# Side-chain swaps in a minibinder against a PEP-CTERM protein

The target was a PEP-CTERM protein-sorting domain-containing protein from Methylococcaceae.

Target sequence: MIKKSVLAAALLSAICTQAEAITITADGAWHAFDVDPSVSSSGYAEWIDLNNDTLSFDFSLSGSAILKVVDAGFAGDRFAVFNGVGSLLLGPTSSPVNNYPVNVGTDFNAAFADTNYSRGEFLLGPGNYQIFGYLLESALDDSNSAIDATVGAISLTAVPLPAAAGLYAAGAGLLGLVSRRRKSTR

Starting binder sequence: SESRERIKAAIRASDDREDYLELIEEILEYRARGSRRDGSAQARLERIVRRHIQAAGLDSQSSAFARRLQALGGDAERQADYLLELVREALA

Folding the sequences together gives this model.
């Protein structure tokens, strides 16, 4: 049982699935993905494009960036988010609140502003990334039936090194100010 | 509006007549249920429509179409009527 067998299985799995890679940049734009198990060739609820091909988002970073993931459409879905480079789980997205029949469609800014919609924010360092995901939980309709077809999005925003250092320092300062304000004004 | 005219133009320009018949069939099935209880059918219908919008090169305006359907959300008959109107106008 050697590392070559594990690598070969991973490469064969990638070759055996219909897959599309979209190259993205760290410009903060939203990039949509869908889930629909009824059309998936793998039998999983993986992220797909509008042509039903398994979808990944590929990029390389020379510095830090924030990856955002958001559910859209009906609130109640939750995703597992992976980096295919190194076979790493970045995490599940947040616990959603089911809210049928409210439907934001593809208004990803509205979805991200509404905490009923599952989201994740992942700080990424320099490196190569192949981001993909799976549906972990489905929104429910009025009949308590799973809505297995859904839409979500990712965005990637660069965090320059001087700004990142300032953000950490400002965050620590704000916590100190908030703590003192709560003691003195409560 | 520009988005509506571009959607209609994309429907007219498609050589894929079976996709239009599928869209009409999905819309009619959605109306026949008359209920919000089938959220999967609604999500799949919206995905079919988004596929045609993207094929028409309207990615920057897909949110306007989604907002229109959202404004009609919870009213399946109005959503179906809007989509049928677009298909009818494109086929005329």
């Amino acid at each position: 049982m050697i590392k070559k067998s594990v690598l070969a299985a991973a490469l064969l799995s990638a070759i055996c699935t219909q897959a599309e890679a979209i190259t993205i940049t760290a410009d903060g734009a939203w990039h949509a993905f869908d889930v629909d198990p009824s059309v998936s060739s793998s039998g999983y609820a993986e992220w797909i494009d509008l042509n039903n091909d398994t979808l990944s988002f590929d990029f390389s970073l020379s510095g830090s960036a924030i990856l955002k993931v958001v559910d859209a459409g009906f609130a109640g879905d939750r995703f597992a988010v992976f980096n295919g480079v190194g076979s790493l789980l970045l995490g599940p997205t947040s616990s959603p609140v089911n809210n049928y029949p409210v439907n934001v469609g593809t208004d990803f800014n509205a979805a991200f502003a509404d905490t009923n919609y599952s989201r994740g924010e992942f700080l990424l360092g320099p490196g190569n990334y192949q981001i993909f995901g799976y549906l972990l939980e489905s929104a429910l309709d009025d009949s308590n039936s799973a809505i297995d077809a859904t839409v979500g999005a990712i965005s990637l925003t660069a965090v320059p090194l001087p700004a990142a250092a300032g953000l950490y320092a400002a965050g620590a300062g704000l916590l100190g100010l908030v703590s003192r304000r709560r003691k003195s004004t409560r | 509006s520009e988005s509506r005219e571009r959607i209609k133009a994309a429907i007219r320009a498609s050589d894929d007549r079976e996709d239009y018949l599928e869209l009409i069939e999905e819309i009619l099935e959605y109306r026949a249920r008359g209920s919000r209880r089938d959220g999967s059918a609604q999500a799949r219908l919206e995905r079919i429509v988004r596929r045609h919008i993207q094929a028409a090169g309207l990615d920057s305006q897909s949110s306007a179409f989604a907002r229109r359907l959202q404004a009609l959300g919870g009213d399946a008959e109005r959503q179906a009527d809007y989509l049928l109107e677009l298909v009818r106008e494109a086929l005329a």

All structures and outcomes described here were predicted by computation, and none was measured.

1. The first mutant was Ser40Val+Arg51Leu, both in binder helix 3. Ser40 had hydrogen-bonded to the backbone of target Ala146, and Arg51 had rested against target Leu50. Predicted binding was sharply reduced relative to the starting baseline. No reliable bound arrangement emerged, and neither swap could be blamed alone.

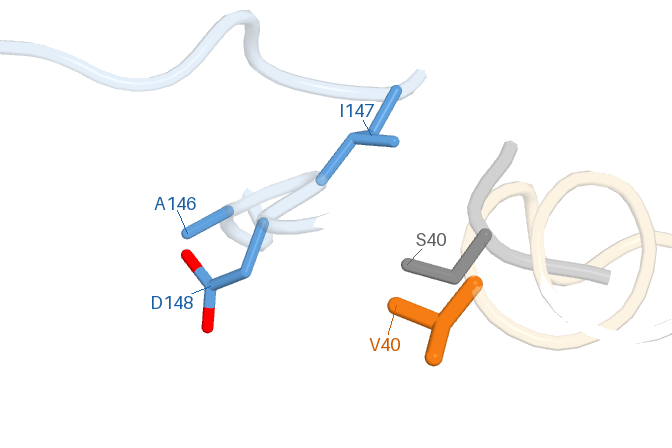
Ser40Val near target Ala146, Ile147 and Asp148, with the old side chain gray, the new one orange and target residues blue. Here and below, any dashes link polar atoms that lie close in one sampled model; the discussion ignores those that don't recur across predictions.

2. Arg44Tyr+Arg50Thr replaced two helix 3 arginines. Arg44 had formed a salt bridge with target Asp36 and a hydrogen bond with target Ser38, while Arg50 had paired with target Asp34. The calculation strongly disfavored this mutant and could not place it with confidence. Removing two positive charges opposite acidic residues was a likely cause.

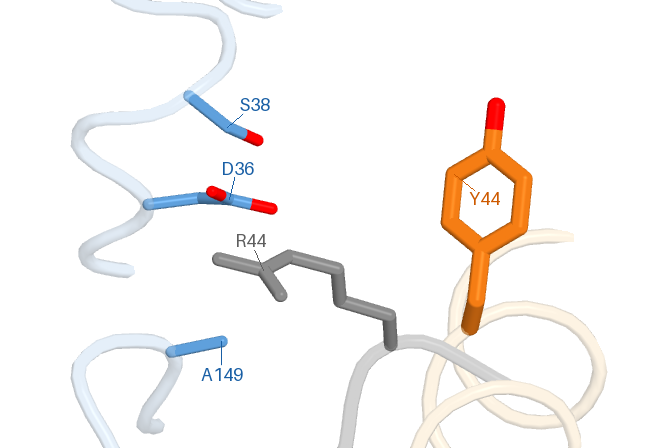
Arg44Tyr, overlaid on the baseline pose, with target Asp36, Ser38 and Ala149.

3. Gln54Phe changed a helix 3 residue that had leaned on target Leu50. It was predicted to diminish binding greatly. With no dependable pose, contacts could not explain why, though a rigid ring may have fitted poorly where a flexible polar chain had sat.

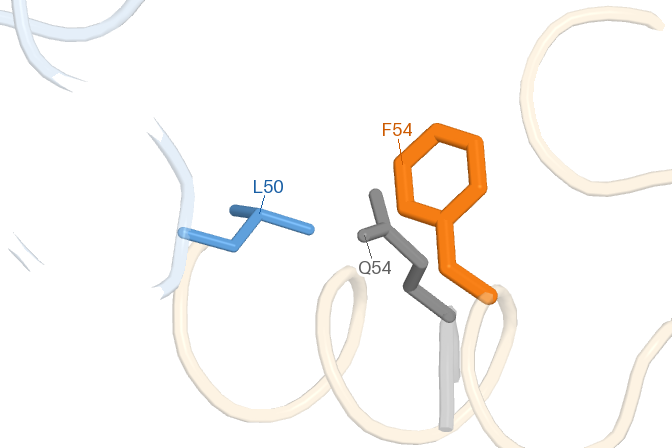
Gln54Phe beside target Leu50.

4. Arg50Met removed the arginine that had bridged to target Asp34 and lain against target Leu50, Thr106 and Val151. Predicted binding fell steeply, and the binder's placement became uncertain. Methionine is long and flexible but uncharged, which suggested that nonpolar packing could not replace the salt bridge.

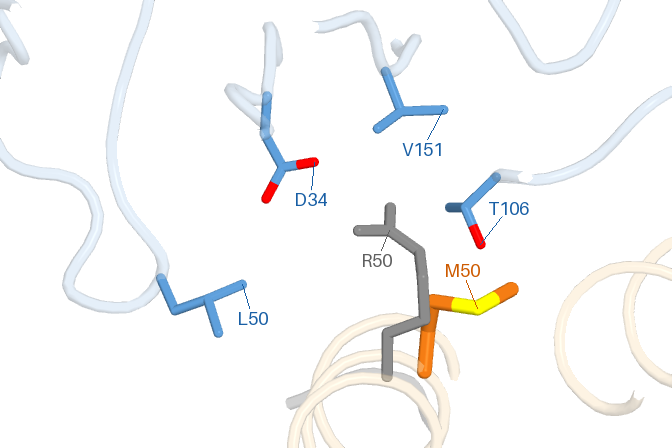
Arg50Met among target Asp34, Leu50, Thr106 and Val151.

5. Glu46Thr shortened a helix 3 side chain that had hydrogen-bonded to target Asn103. Predicted binding was essentially unchanged, and the baseline stayed. Threonine made no lasting target contact, so that hydrogen bond apparently contributed little.

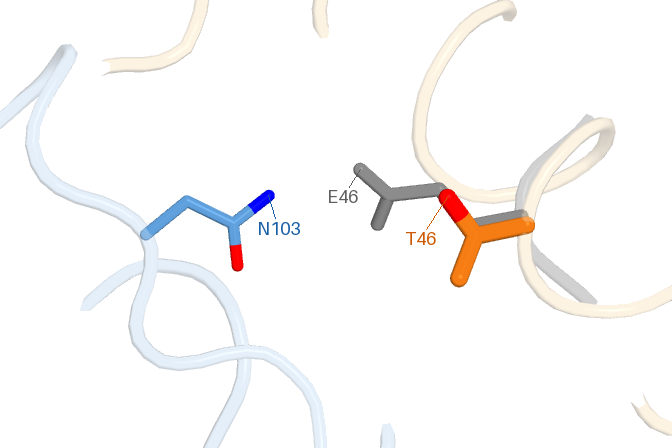
Glu46Thr beside target Asn103.

6. Arg47Val+Arg67Tyr altered helices 3 and 4. Arg47 had engaged the target through a salt bridge to Asp34, packing against Leu50, and hydrogen bonds to Asn52 and the Asp49 backbone. Arg67 had no consistent partner. The pair was heavily disfavored by the calculation, which found no trustworthy pose. Losing the Arg47 network was the likelier cause, although the swaps were not separated.

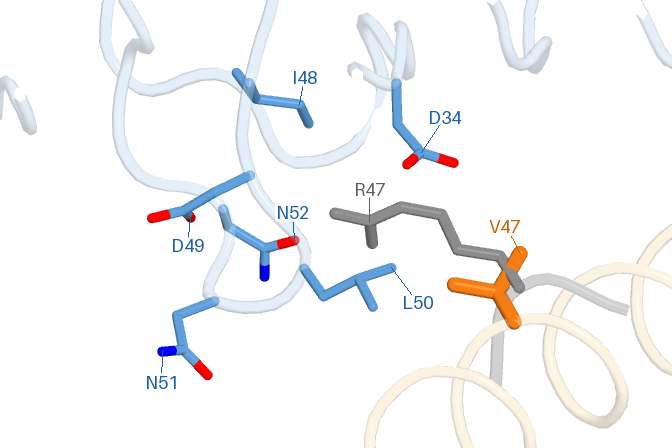
Arg47Val, overlaid on the baseline pose, with target Asp34, Asp49, Leu50 and Asn52.

7. Arg37Pro lay in the loop before helix 3, where the arginine had only grazed target Tyr100, Asp141 and Ser143. The calculation was about indifferent, and the swap was not kept. Proline just brushed target Tyr100, and in this baseline there was probably little to lose.

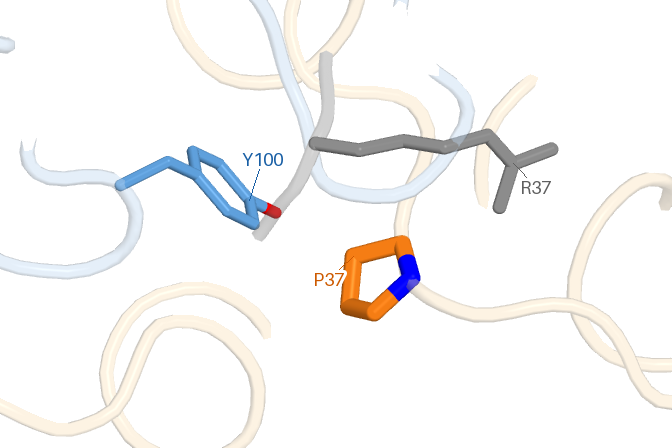
Arg37Pro near target Tyr100, with the old binder overlaid on the new pose.

8. In Ala41Pro+Gln70Ser, the helix 3 alanine had lacked a stable target contact, while Gln70 in helix 4 had hydrogen-bonded to the backbone of target Asn103. Predicted binding was greatly reduced, with no convincing complex. Proline lacks a backbone NH and may have distorted the start of helix 3, but its effect was not isolated.

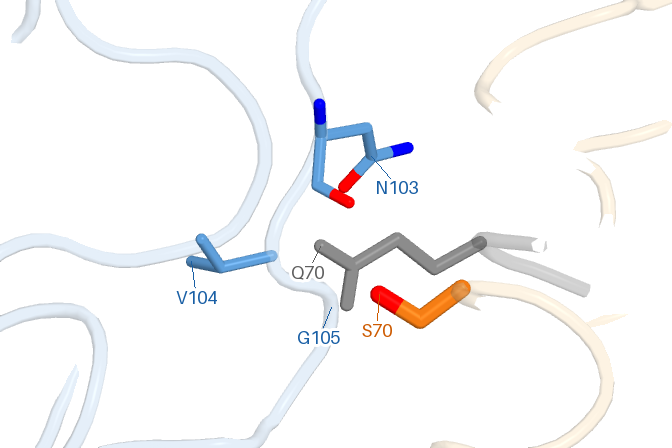
Gln70Ser, overlaid on the baseline pose, with target Asn103, Val104 and Gly105.

9. Ala43Met lengthened a helix 3 side chain that had touched only target Ala149. It was predicted to boost binding greatly and became the baseline. Methionine kept that contact and reached target Gly73 and Phe74, probably filling nonpolar space that alanine had left open. Binder Ser40 lost its hydrogen bond to target Ala146, which thus seemed dispensable.

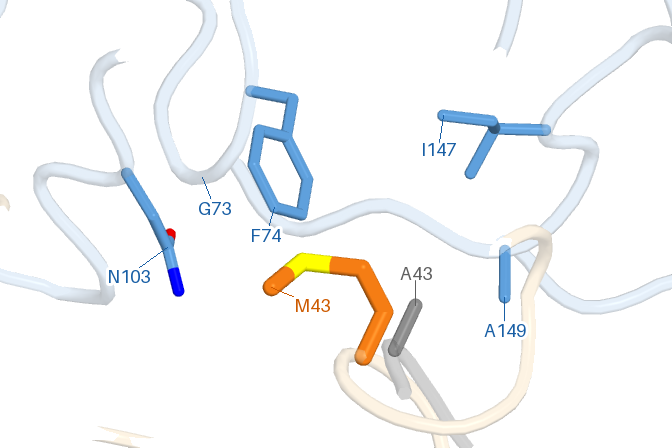
Ala43Met among target Gly73, Phe74, Asn103, Ile147 and Ala149.

10. Next came Arg37Met+Arg44Gln. In the new baseline, Arg37 had engaged many target residues, including Phe74, Tyr100, Pro101 and Asp142, and Arg44 still bridged to target Asp36. The calculation disfavored the pair. Met37 held no steady contact, and Gln44 hydrogen-bonded to target Ser38 without replacing the salt bridge. Either loss could have been responsible.

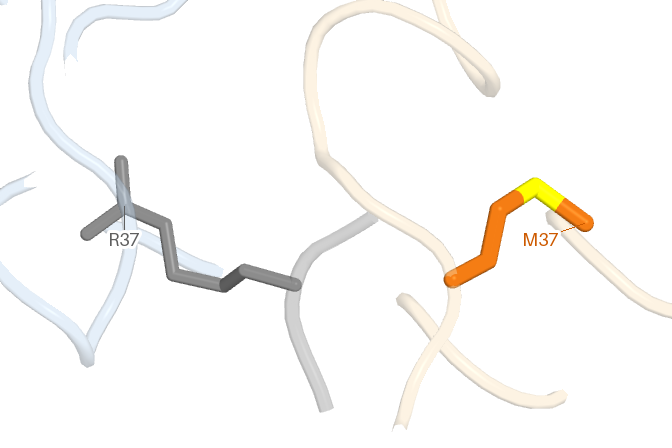
Arg37Met, with the old binder overlaid on the new pose and no target residue near enough to draw.

11. Asp38Tyr+Gln54Glu changed a loop aspartate with no regular target partner and the glutamine lying against target Leu50. Predicted binding improved, and both swaps joined the baseline. Tyr38 skimmed target Tyr100, and Glu54 stayed against Leu50. Binder Arg36 gained packing with target Pro101, and binder Arg37 a salt bridge to target Asp141. Removing a negative charge near that acidic target loop may have helped, while glutamate preserved glutamine's shape, but neither swap was tried alone.

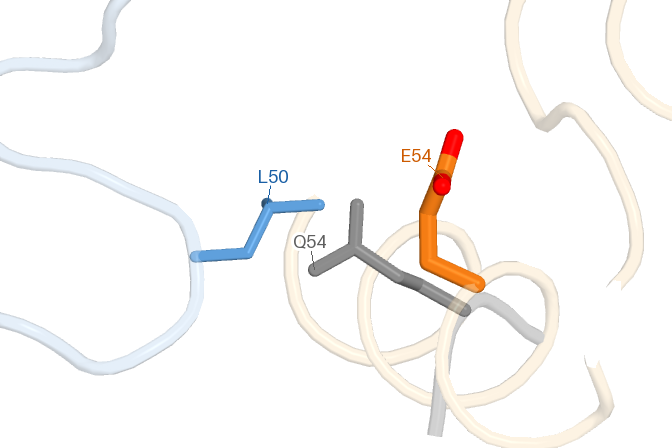
Gln54Glu beside target Leu50.

12. Ser3Glu+Gln70Ser paired a helix 1 position lacking steady target contact with Gln70, which by now rested on target Asp107. The calculation favored this mutant, making it the baseline. Glu3 found no partner, whereas Ser70 kept the packing and added a hydrogen bond to Asp107. The backbone hydrogen bond with target Asn103 shifted from binder Gly74 to binder Gly73. Serine plausibly allowed a closer fit, though Glu3 could have contributed. Its acceptance here cast more suspicion on the proline of mutant 8, albeit in a different background.

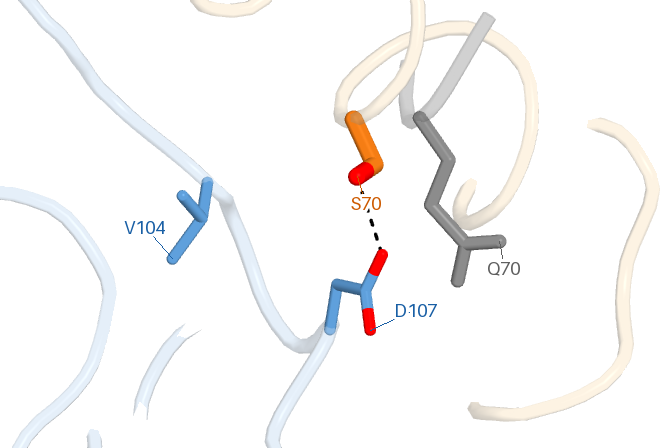
Gln70Ser near target Val104 and Asp107.

13. Arg36Leu replaced a loop residue that had bridged to target Asp142, lain against target Pro101 and bonded through its backbone to target Tyr100. Predicted binding hardly moved, so the baseline stood. Leucine kept the last two contacts, while binder Arg37 lost its bridge to target Asp141 and switched its hydrogen bond from target Ser145 to Ser143. These loop salt bridges seemed to matter little, perhaps because water competed for the charges.

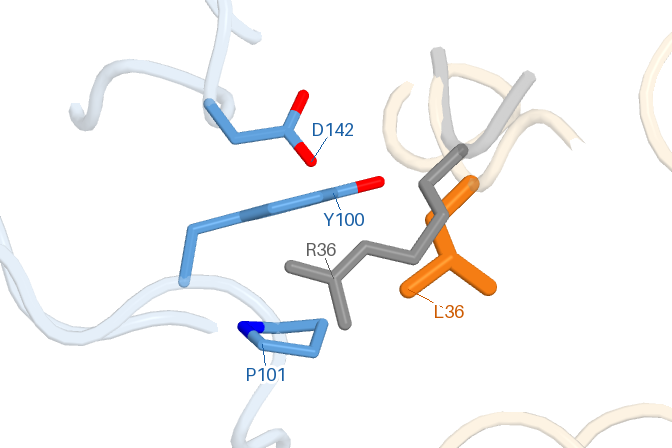
Arg36Leu with target Tyr100, Pro101 and Asp142.

14. Arg37Ile+Gly39Arg changed the loop and the start of helix 3. Arg37 had contacted target Asp141, Ser143 and Ser145, and the Gly39 backbone had hydrogen-bonded to target Tyr100. The swaps were predicted to diminish binding. Ile37 scarcely reached the target. Arg39 settled against target Phe74, Tyr100 and Ile147, but binder Arg36 lost Tyr100 and Pro101, and binder Met43 lost target Gly73. Added bulk at position 39 may have displaced its neighbors, although losing Arg37 could also have mattered.

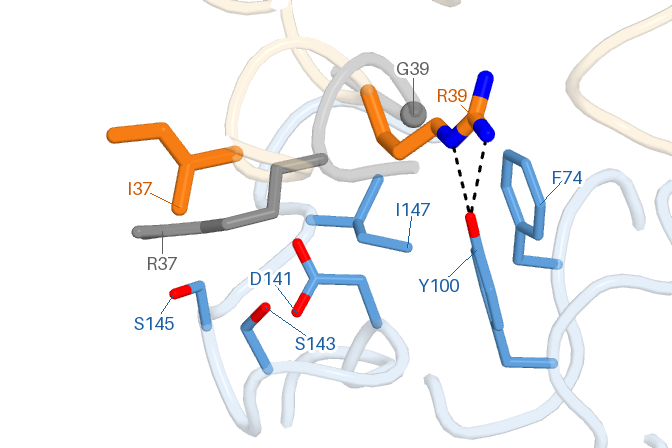
Arg37Ile+Gly39Arg with target Phe74, Tyr100, Asp141, Ser143, Ser145 and Ile147.

15. Ser70Lys+Gly73Tyr enlarged two small binder residues. Ser70 had hydrogen-bonded to target Asp107, and Gly73, in the following loop, had bonded backbone to backbone with target Asn103. Predicted binding was reduced. Lys70 formed a salt bridge with Asp107 and Tyr73 lay against target Asn103 and Val104, but the backbone bond disappeared. The new contacts apparently did not make up for the close approach that small residues allowed.

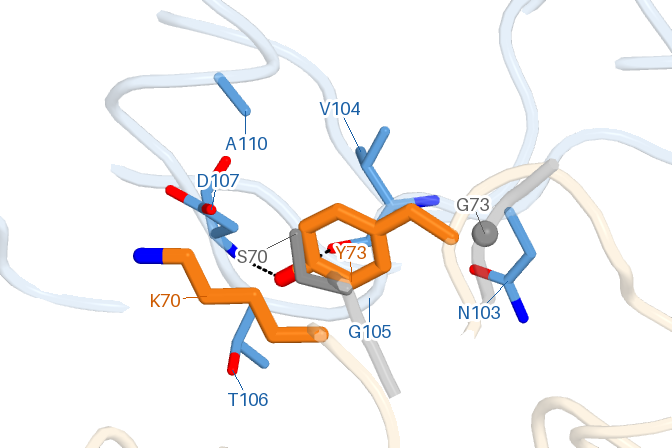
Ser70Lys+Gly73Tyr with target Asn103 through Asp107 and Ala110.

16. Ser40Ile+Glu46Leu made two helix 3 positions nonpolar. Ser40 had lightly touched target Ala146 through Ala149, and Glu46 had hydrogen-bonded to target Asn103. The calculation strongly disfavored the mutant. Ile40 pressed against target Ile147 and Ala149, and Leu46 grazed target Gly105, while binder Arg44, Arg50 and Glu54 each lost a packing contact. A branched side chain at position 40 may have shifted the helix, which would also fit mutant 1, though neither mutant isolated it.

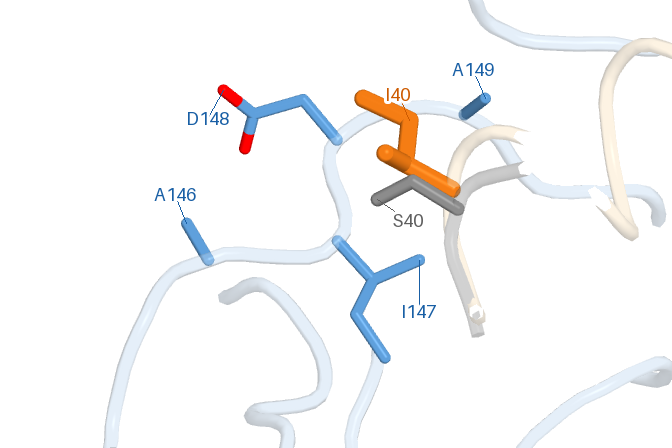
Ser40Ile beside target Ala146, Ile147, Asp148 and Ala149.

The best design overall was mutant 12, which carried Ser3Glu+Asp38Tyr+Ala43Met+Gln54Glu+Gln70Ser and was predicted to bind far better than the start.

Final binder sequence: SEERERIKAAIRASDDREDYLELIEEILEYRARGSRRYGSAQMRLERIVRRHIEAAGLDSQSSAFARRLSALGGDAERQADYLLELVREALA

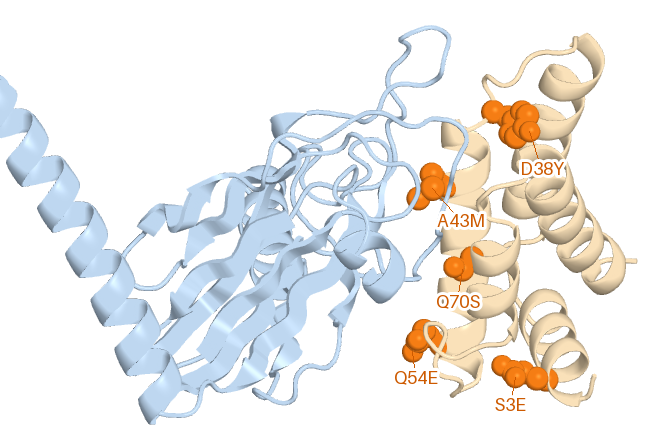
The whole final complex, with the target pale blue, the binder pale orange and side chains that differ from the start as orange spheres.

Against this target, the predictions favored an interface carried by binder helix 3. Position 43 did best with a long nonpolar side chain, methionine, reaching target Gly73, Phe74, Ala149 and Thr150. Arginines at 44, 47 and 50 matched target Asp36 and Asp34, with the most direct evidence at 50. Binder Arg51 and a flexible polar residue at 54 covered target Leu50.

Around that helix, the predictions favored small binder residues where the chains came close: glycine at 39 and 73 for backbone hydrogen bonds, serine at 40, and serine at 70 facing target Asp107. These preferences, like that for tyrosine over aspartate at 38, rested on paired swaps. Positions 36 and 46 tolerated leucine and threonine, respectively. The changes to avoid, by these calculations, were removing the helix 3 arginines, placing an aromatic ring at 54, and probably introducing proline at 41 or bulk at the small positions, where new contacts tended to cost existing ones.